Biochemist: A tyrosine stands out on a helix of our target, the thiosulfate reductase electron transfer subunit PhsB, offering both an aromatic face and a hydroxyl.

The target sequence is MVRKLMVDSSICTGCQYCEIICSLHHSKAGEVNPKKARIKIVSDILHGKDKPVVCRQCQQPVCLAACKFKAIYIDTKLGIALVDTARCTGCGTCVESCPFGAMFFDPVENVALKCDLCGGEPQCVRFCRTFPHTGYPALAYVEPRQWATRKQGTVRPGEPYHDTD

The starting minibinder, our first template, is QSPEERAEKEATLRWLLRGFRIARDNGYADIARFITRQFARVMFGGPEAPEVIAEYGGLDPPEAVQAMLDRFYRLRPEYASERIALQ

A model of the two together, with the target as the first chain:
């Protein structure tokens, strides 16, 4: 079974660590640019909490269907749609079409951005810290079957980032 | 440096500070050290950041961040009117 990046917004603390590591991973070496993040913590003022907005890894992605320049393709190994930035025109149709609001626009490069699972090693899950009373992380890279039982202790936190780099 | 570029740098530093305070308050030392390195990259640029990180790497993260902020505002006084406070 293919692992997916799974989200439980109900336990998100809004710390934004996932944004920070995502922006670093996708920026030029030695830079940190929040506009390069492909996961964003969005304030839900109505419910008084923050939530992570990130690609849901759809089996039939609307973003692929919306792109008239054929810049979006499926990586079958990862199970996620990816953006070919060489073909992307920056038209923004996929950004407007995503029902989860999980496609973003890079205003510097004028291309669409979305989660690429960091090539199968998502960095965001390494930084996701929930409060101890929840017993599971708000972000995990696991099989959906395993995620469904997360409240019964079936999901470990991502491996910690090693501060040796 | 344009006013837009200055505003973007200030916004990025405030964004890092929010995450840093949470890491400090929860005792997440590994995350606090990681964010300290990102402060150096944003304040002093990519090429100079390794030297700054090495200079302050022996300090606990709150002390390192404060020392870097003090250095940053001394070197770049155009940012000092909206000085970021660690507290």
């Amino acid at each position: 079974m293919v692992r997916k990046l799974m989200v439980d917004s109900s336990i998100c603390t809004g710390c934004q660590y996932c944004e920070i590591i995502c922006s670093l991973h996708h920026s030029k070496a030695g830079e940190v640019n929040p506009k390069k993040a492909r996961i964003k913590i969005v304030s839900d003022i109505l419910h008084g909490k923050d939530k992570p907005v990130v690609c849901r890894q759809c089996q039939q992605p609307v973003c692929l269907a919306a792109c008239k320049f054929k810049a979006i393709y499926i990586d079958t190994k990862l199970g996620i749609a990816l953006v070919d930035t060489a073909r992307c025109t920056g038209c923004g149709t996929c950004v407007e079409s995503c029902p989860f609001g999980a496609m973003f626009f890079d205003p510097v490069e004028n291309v669409a951005l979305k989660c690429d699972l960091c090539g199968g090693e998502p960095q965001c899950v390494r930084f996701c810290r929930t409060f101890p009373h929840t017993g599971y992380p708000a972000l995990a890279y696991v099989e959906p079957r395993q995620w469904a039982t997360r409240k019964q202790g079936t999901v470990r936190p991502g491996e910690p980032y090693h501060d040796t780099d | 440096q344009s006013p837009e570029e200055r505003a973007e740098k200030e916004a990025t530093l405030r964004w890092l500070l929010r995450g840093f305070r949470i890491a400090r308050d929860n005792g997440y030392a590994d995350i606090a050290r990681f964010i300290t390195r990102q402060f150096a990259r944003v304040m002093f640029g990519g090429p100079e950041a390794p030297e700054v990180i090495a200079e302050y790497g022996g300090l606990d993260p709150p002390e390192a961040v404060q020392a870097m902020l003090d250095r940053f505002y001394r070197l770049r006084p155009e940012y000092a009117s909206e000085r970021i406070a660690l507290q």

How do they meet?

Structural biologist: That is the target's Tyr17, which lies near its hydrophobic Ile20, Ile21, Leu24 and Phe127. The binder covers this surface with its first two helices and the loop between them. Every effect described here is judged from a modelled complex, so structures and outcomes alike are computed rather than measured.

Biochemist: The first step is R18M/A23L/Q38N. What do those binder residues touch?

Structural biologist: Arg18 hydrogen-bonds to the target's Gln16 and pairs with its Asp50. Ala23 rests against the target's Tyr17, with a backbone hydrogen bond to it, and Gln38 lies on the target's Val32. The combination is predicted to weaken binding greatly. No reliable docking emerges, so the cause could be lost charge, added bulk, shorter reach or a mixture.

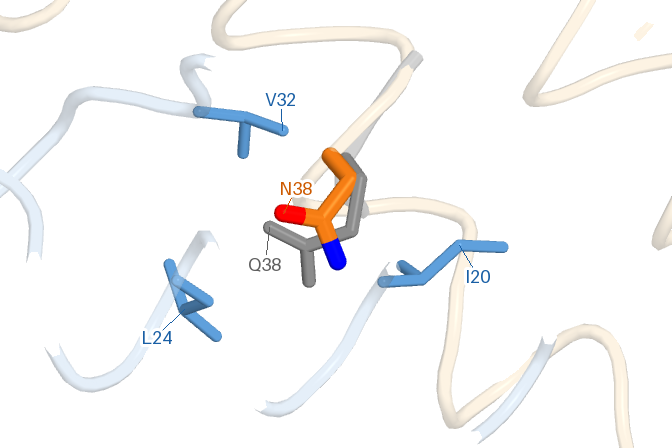
Q38N laid onto the template's pose near target Ile20, Leu24 and Val32, with the old side chain gray, the new one orange and target residues blue. Only one of the repeated predictions is pictured each time, with dashes for its possible hydrogen bonds; the text counts only contacts that most of the models share.

Biochemist: What about I22W, in the binder's first helix?

Structural biologist: Ile22 sits against the target's Cys15 and Tyr17. Tryptophan is strongly disfavored by the calculation, and the binder's placement becomes uncertain. Its broad, rigid ring may be too large for that space.

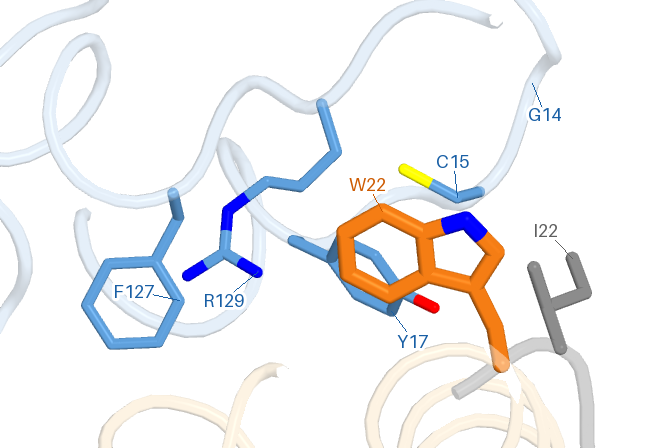
I22W overlaid on the template's pose, with target Cys15, Tyr17, Phe127 and Arg129.

Biochemist: And Y28E/P47E/L75S?

Structural biologist: Tyr28, in the binder's connecting loop, leans on the target's Tyr17 and Arg129. Pro47, in a later loop, and Leu75, in the fourth helix, have no lasting target contact. Predicted affinity increases greatly, and this becomes the template. Glu28 still lies against Tyr17 and now hydrogen-bonds to it, while the binder's Leu16 gains contact with the target's Val32. Glu47 and Ser75 stay clear of the interface. A carboxylate suits a tyrosine hydroxyl, which is a plausible explanation, but the three edits arrive together and none can claim the credit.

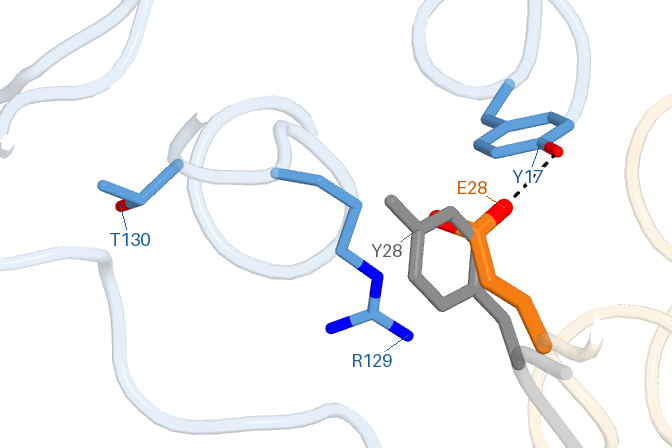
Y28E beside target Tyr17, Arg129 and Thr130.

Biochemist: Next comes R18N/I22D/F34Q.

Structural biologist: Binder Arg18 meets target Gln16, and binder Ile22 meets target Cys15 and Tyr17. Phe34, on the binder's second helix, nestles among the target's Ile20, Ile21, Leu24, Phe127 and Tyr161. These edits are expected to hurt badly. Asn18 keeps a hydrogen bond to Gln16 and Asp22 pairs with the target's Arg129, but Gln34 only grazes Leu24. The binder's Glu28 also loses Tyr17, and its Asp30 loses a salt bridge to Arg129. The new ion pair probably cannot repay so much lost packing.

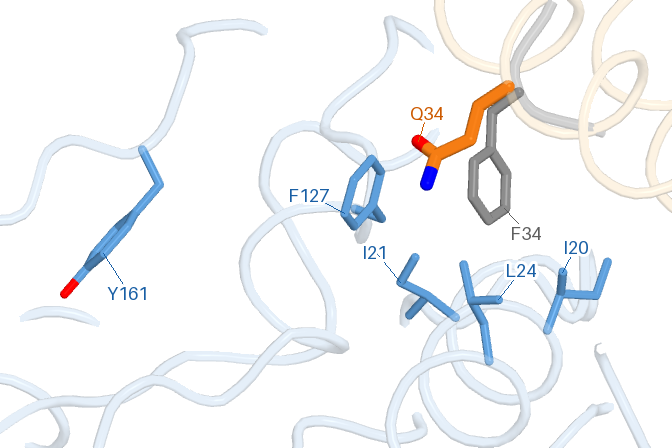
F34Q among target Ile20, Ile21, Leu24, Phe127 and Tyr161.

Biochemist: How does A23V fare?

Structural biologist: The binder's Ala23 has both its methyl group and its backbone close to the target's Tyr17. With valine, predicted affinity decreases sharply, and the model finds no convincing arrangement. I infer that the fit is too close for a larger side chain.

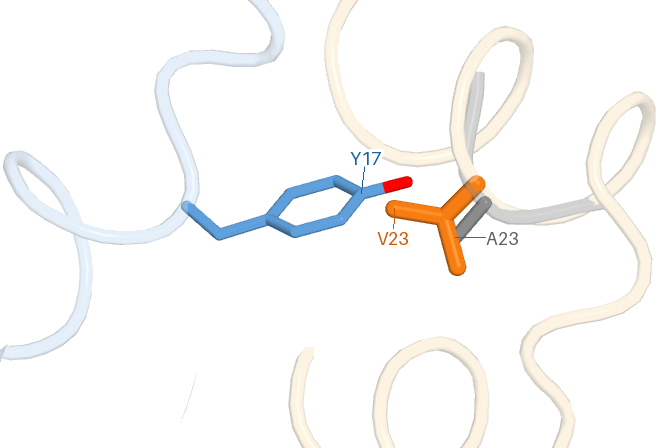
A23V superimposed on the template's pose beside target Tyr17.

Biochemist: F34H exchanges one ring for another. What happens?

Structural biologist: The binder's Phe34 covers the target's hydrophobic patch, from Ile20 to Tyr161. The calculation strongly disfavors the swap. His34 merely brushes the target's Leu24, the binder shifts, and its Leu16 and Glu28 stop packing against the target's Ile20 and Tyr17, respectively. A smaller, polar ring seems a poor match for this greasy surface.

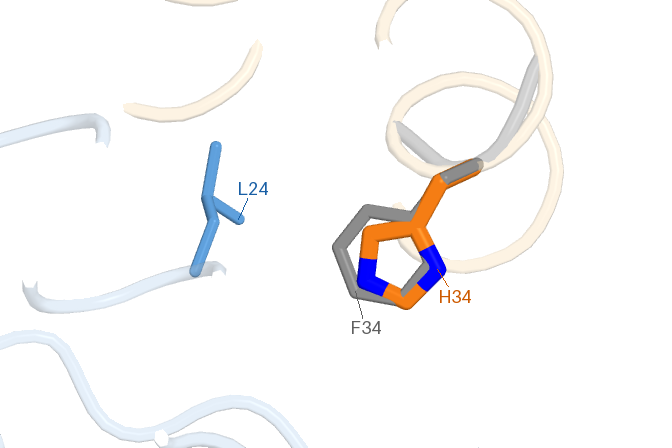
F34H near target Leu24, with the old binder laid onto the new pose.

Biochemist: What does G19A do?

Structural biologist: Gly19, in the binder's first helix, makes only glancing contact with the target's Cys15, Gln16, Tyr17 and Ile20. Alanine is predicted to strengthen binding, a clear gain that is carried into the template. Its methyl group settles against Tyr17, probably filling a small gap. Alanine also favors a helix more than glycine does, which may contribute.

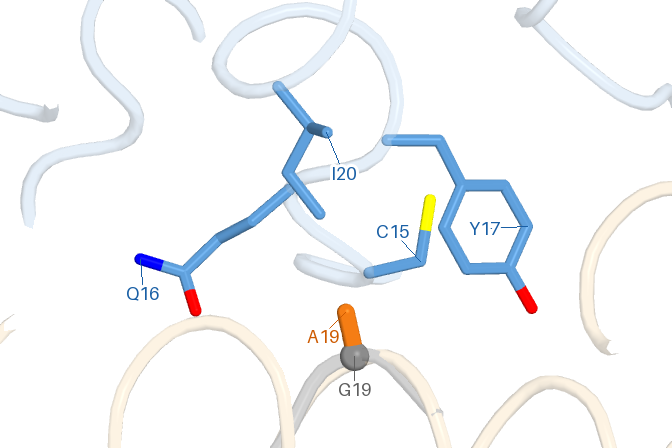
G19A with target Cys15, Gln16, Tyr17 and Ile20.

Biochemist: And A23L on its own?

Structural biologist: Binder Ala23 still has its packing and backbone hydrogen bond with target Tyr17. Leucine is expected to hurt severely, and no dependable pose remains. Valine branches near the backbone and leucine farther out, so size is the likely problem they share. This edit alone might account for the first step's result, although that does not clear the other two.

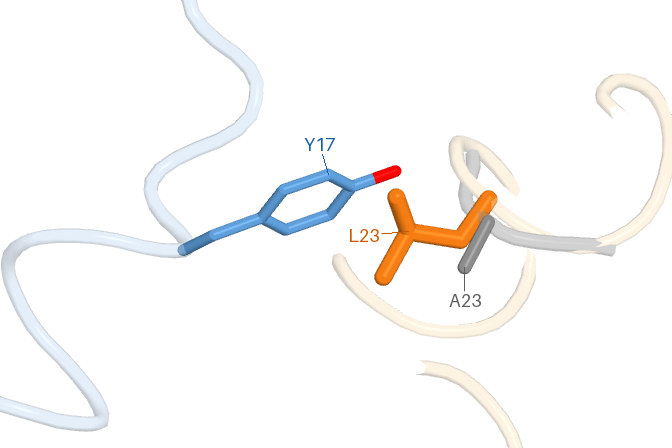
A23L placed on the template's pose next to target Tyr17.

Biochemist: S75E revisits the binder's fourth helix.

Structural biologist: Ser75 has no persistent contact with the target. Predicted affinity is essentially unchanged, and the template keeps serine. Glu75 makes no lasting contact either, so the position apparently accepts either polar residue.

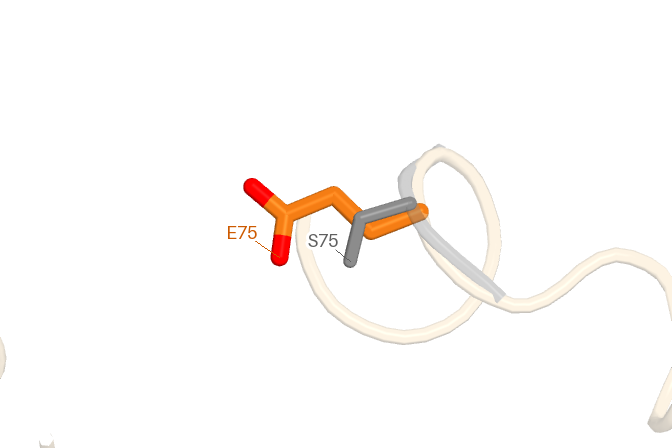
S75E, with no target residue close enough to be drawn.

Biochemist: What of E8I, early in the first helix?

Structural biologist: The binder's Glu8 forms a salt bridge with the target's Lys35. Isoleucine there is predicted to weaken binding substantially. It finds no steady partner. Elsewhere, the binder's Val42 leaves the target's Glu31, and its Asp30 trades the target's Arg129 for Tyr161, His162 and the backbone of Asp163. The salt bridge may help hold this end of the helix in place, though the distant changes have no obvious explanation.

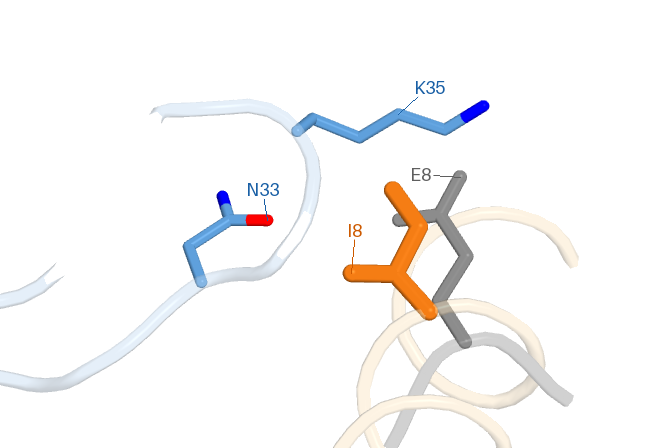
E8I near target Asn33 and Lys35.

Biochemist: How about F34V?

Structural biologist: Binder Phe34 spans target Ile20, Ile21, Leu24, Phe127 and Tyr161. Predicted affinity decreases steeply. The binder moves, leaving Val34 against the target's Leu24, Gly30 and Glu31. Despite some new packing, the binder's Thr12 comes off the target's Pro34, and its Leu16 off Ile20. Together with histidine, this suggests that the patch needs a side chain that is both large and nonpolar.

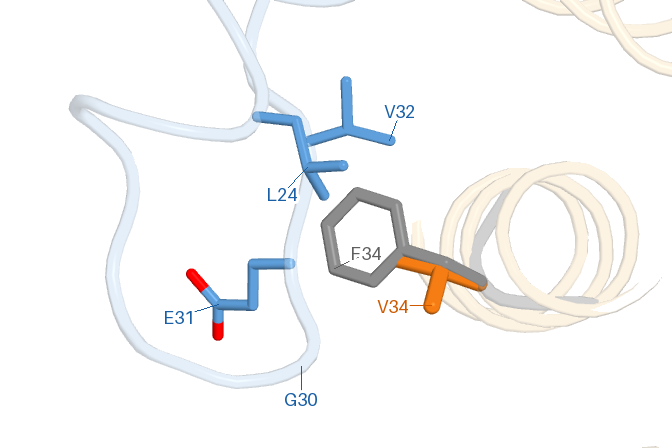
F34V with target Leu24, Gly30, Glu31 and Val32, the old binder laid onto the new pose.

Biochemist: Then there is L16I/E28V/I31K.

Structural biologist: The binder's Leu16 contacts target Ile20 and Val32, its Glu28 hydrogen-bonds to target Tyr17, and its Ile31 fits against target Tyr17, Phe127 and Arg129. This set is heavily disfavored by the calculation and gives no trustworthy complex. Valine cannot make the side-chain hydrogen bond, and lysine would put a positive charge beside an arginine, but the edits' effects cannot be separated.

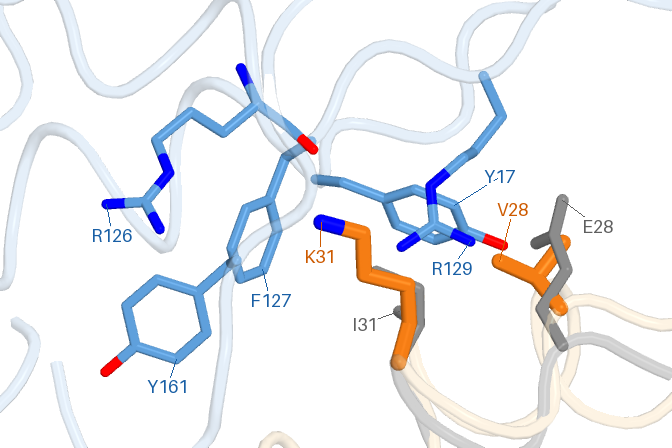
I31K and E28V mapped onto the template's pose, with target Tyr17, Arg126, Phe127, Arg129 and Tyr161.

Biochemist: What does the calculation make of I22M?

Structural biologist: Binder Ile22 lies on target Cys15 and Tyr17. Methionine is expected neither to help nor to hurt appreciably, so isoleucine stays. Met22 keeps both partners, and a salt bridge appears between the binder's Arg41 and the target's Asp165 without evident benefit. A flexible hydrophobic chain seems to fit where tryptophan does not.

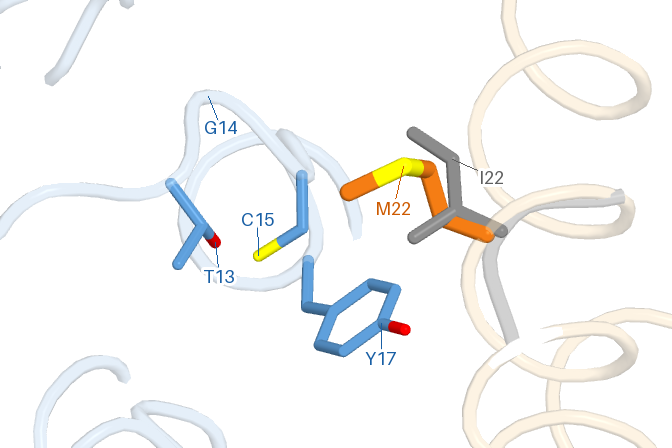
I22M beside target Thr13, Gly14, Cys15 and Tyr17.

Biochemist: And I22T/E28K/F34V?

Structural biologist: The binder's Ile22 and Glu28 both touch the target's Tyr17, and its Phe34 fills the hydrophobic patch. The prediction is for much weaker binding. Thr22 retains only the target's Cys15, Lys28 lies against its Arg129 instead of Tyr17, and Val34 reaches just its Phe127 and Tyr161. F34V is already costly alone, so the share of the other edits is unclear.

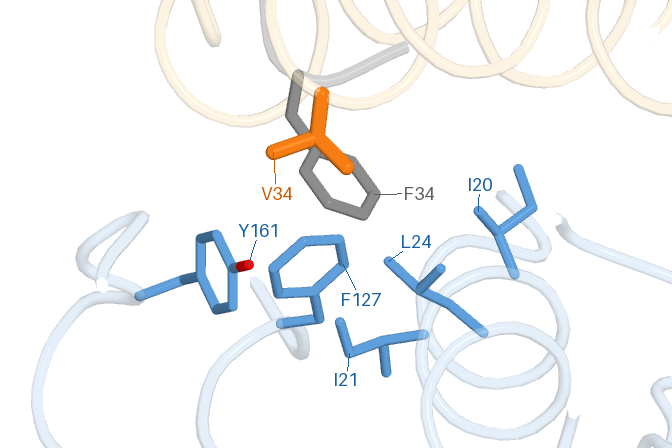
F34V with target Ile20, Ile21, Leu24, Phe127 and Tyr161.

Biochemist: What happens with E8P/A23V/E28R?

Structural biologist: Binder Glu8 pairs with target Lys35, while binder Ala23 and Glu28 hydrogen-bond to target Tyr17. Predicted affinity decreases drastically, and the docking is unresolved. A23V could be enough by itself. Proline may also disturb the helix, and arginine would bring like charge near the target's Arg129.

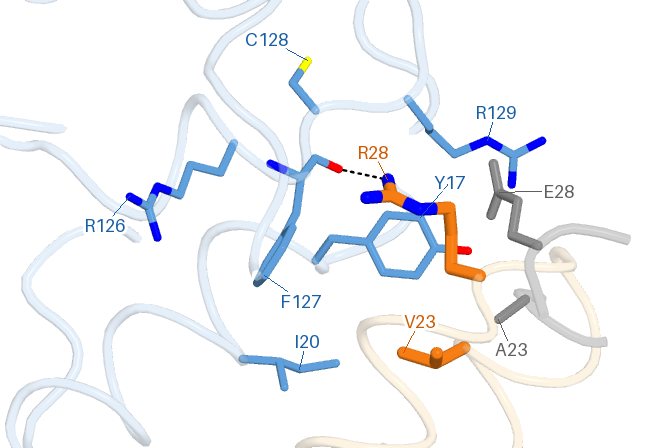
E28R and A23V set on the template's pose, with target Tyr17, Ile20, Arg126, Phe127 and Arg129.

Biochemist: Which design comes out best overall?

Structural biologist: The one carrying G19A/Y28E/P47E/L75S. Its interface is modelled with confidence, and it is predicted to bind far better than the start.

Its sequence is QSPEERAEKEATLRWLLRAFRIARDNGEADIARFITRQFARVMFGGEEAPEVIAEYGGLDPPEAVQAMLDRFYRSRPEYASERIALQ

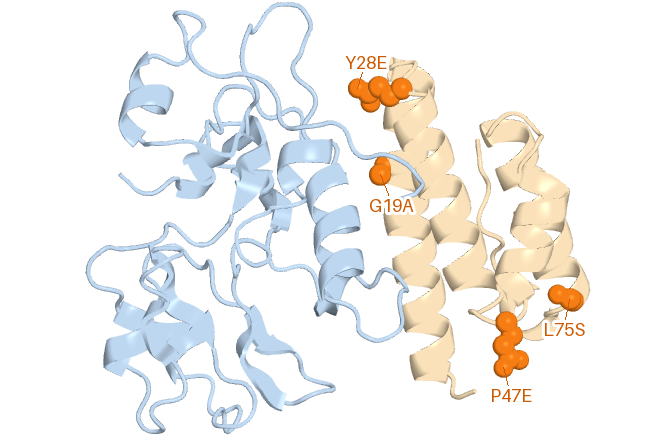
The final complex, with the target pale blue, the binder pale orange and side chains that differ from the start as orange spheres.

Biochemist: So what does this target want from a binder?

Structural biologist: The predictions favor a close fit around the target's Tyr17: alanine at binder positions 19 and 23, isoleucine or methionine at 22, and Ile31 alongside. Glu28 supplies a hydrogen bond there, though its benefit is never isolated. The target's hydrophobic patch calls for the large nonpolar ring of binder Phe34. Binder Trp15 and Leu16 also cover target Ile20 and Val32, though neither is varied alone.

At the rim, the favored design pairs binder Glu8, Asp30 and Arg37 with target Lys35, Arg129 and Asp163, respectively, and of these only Glu8 is tested. The calculations argue against losing that charge, enlarging Ala23, placing tryptophan at 22, or making position 34 smaller or more polar.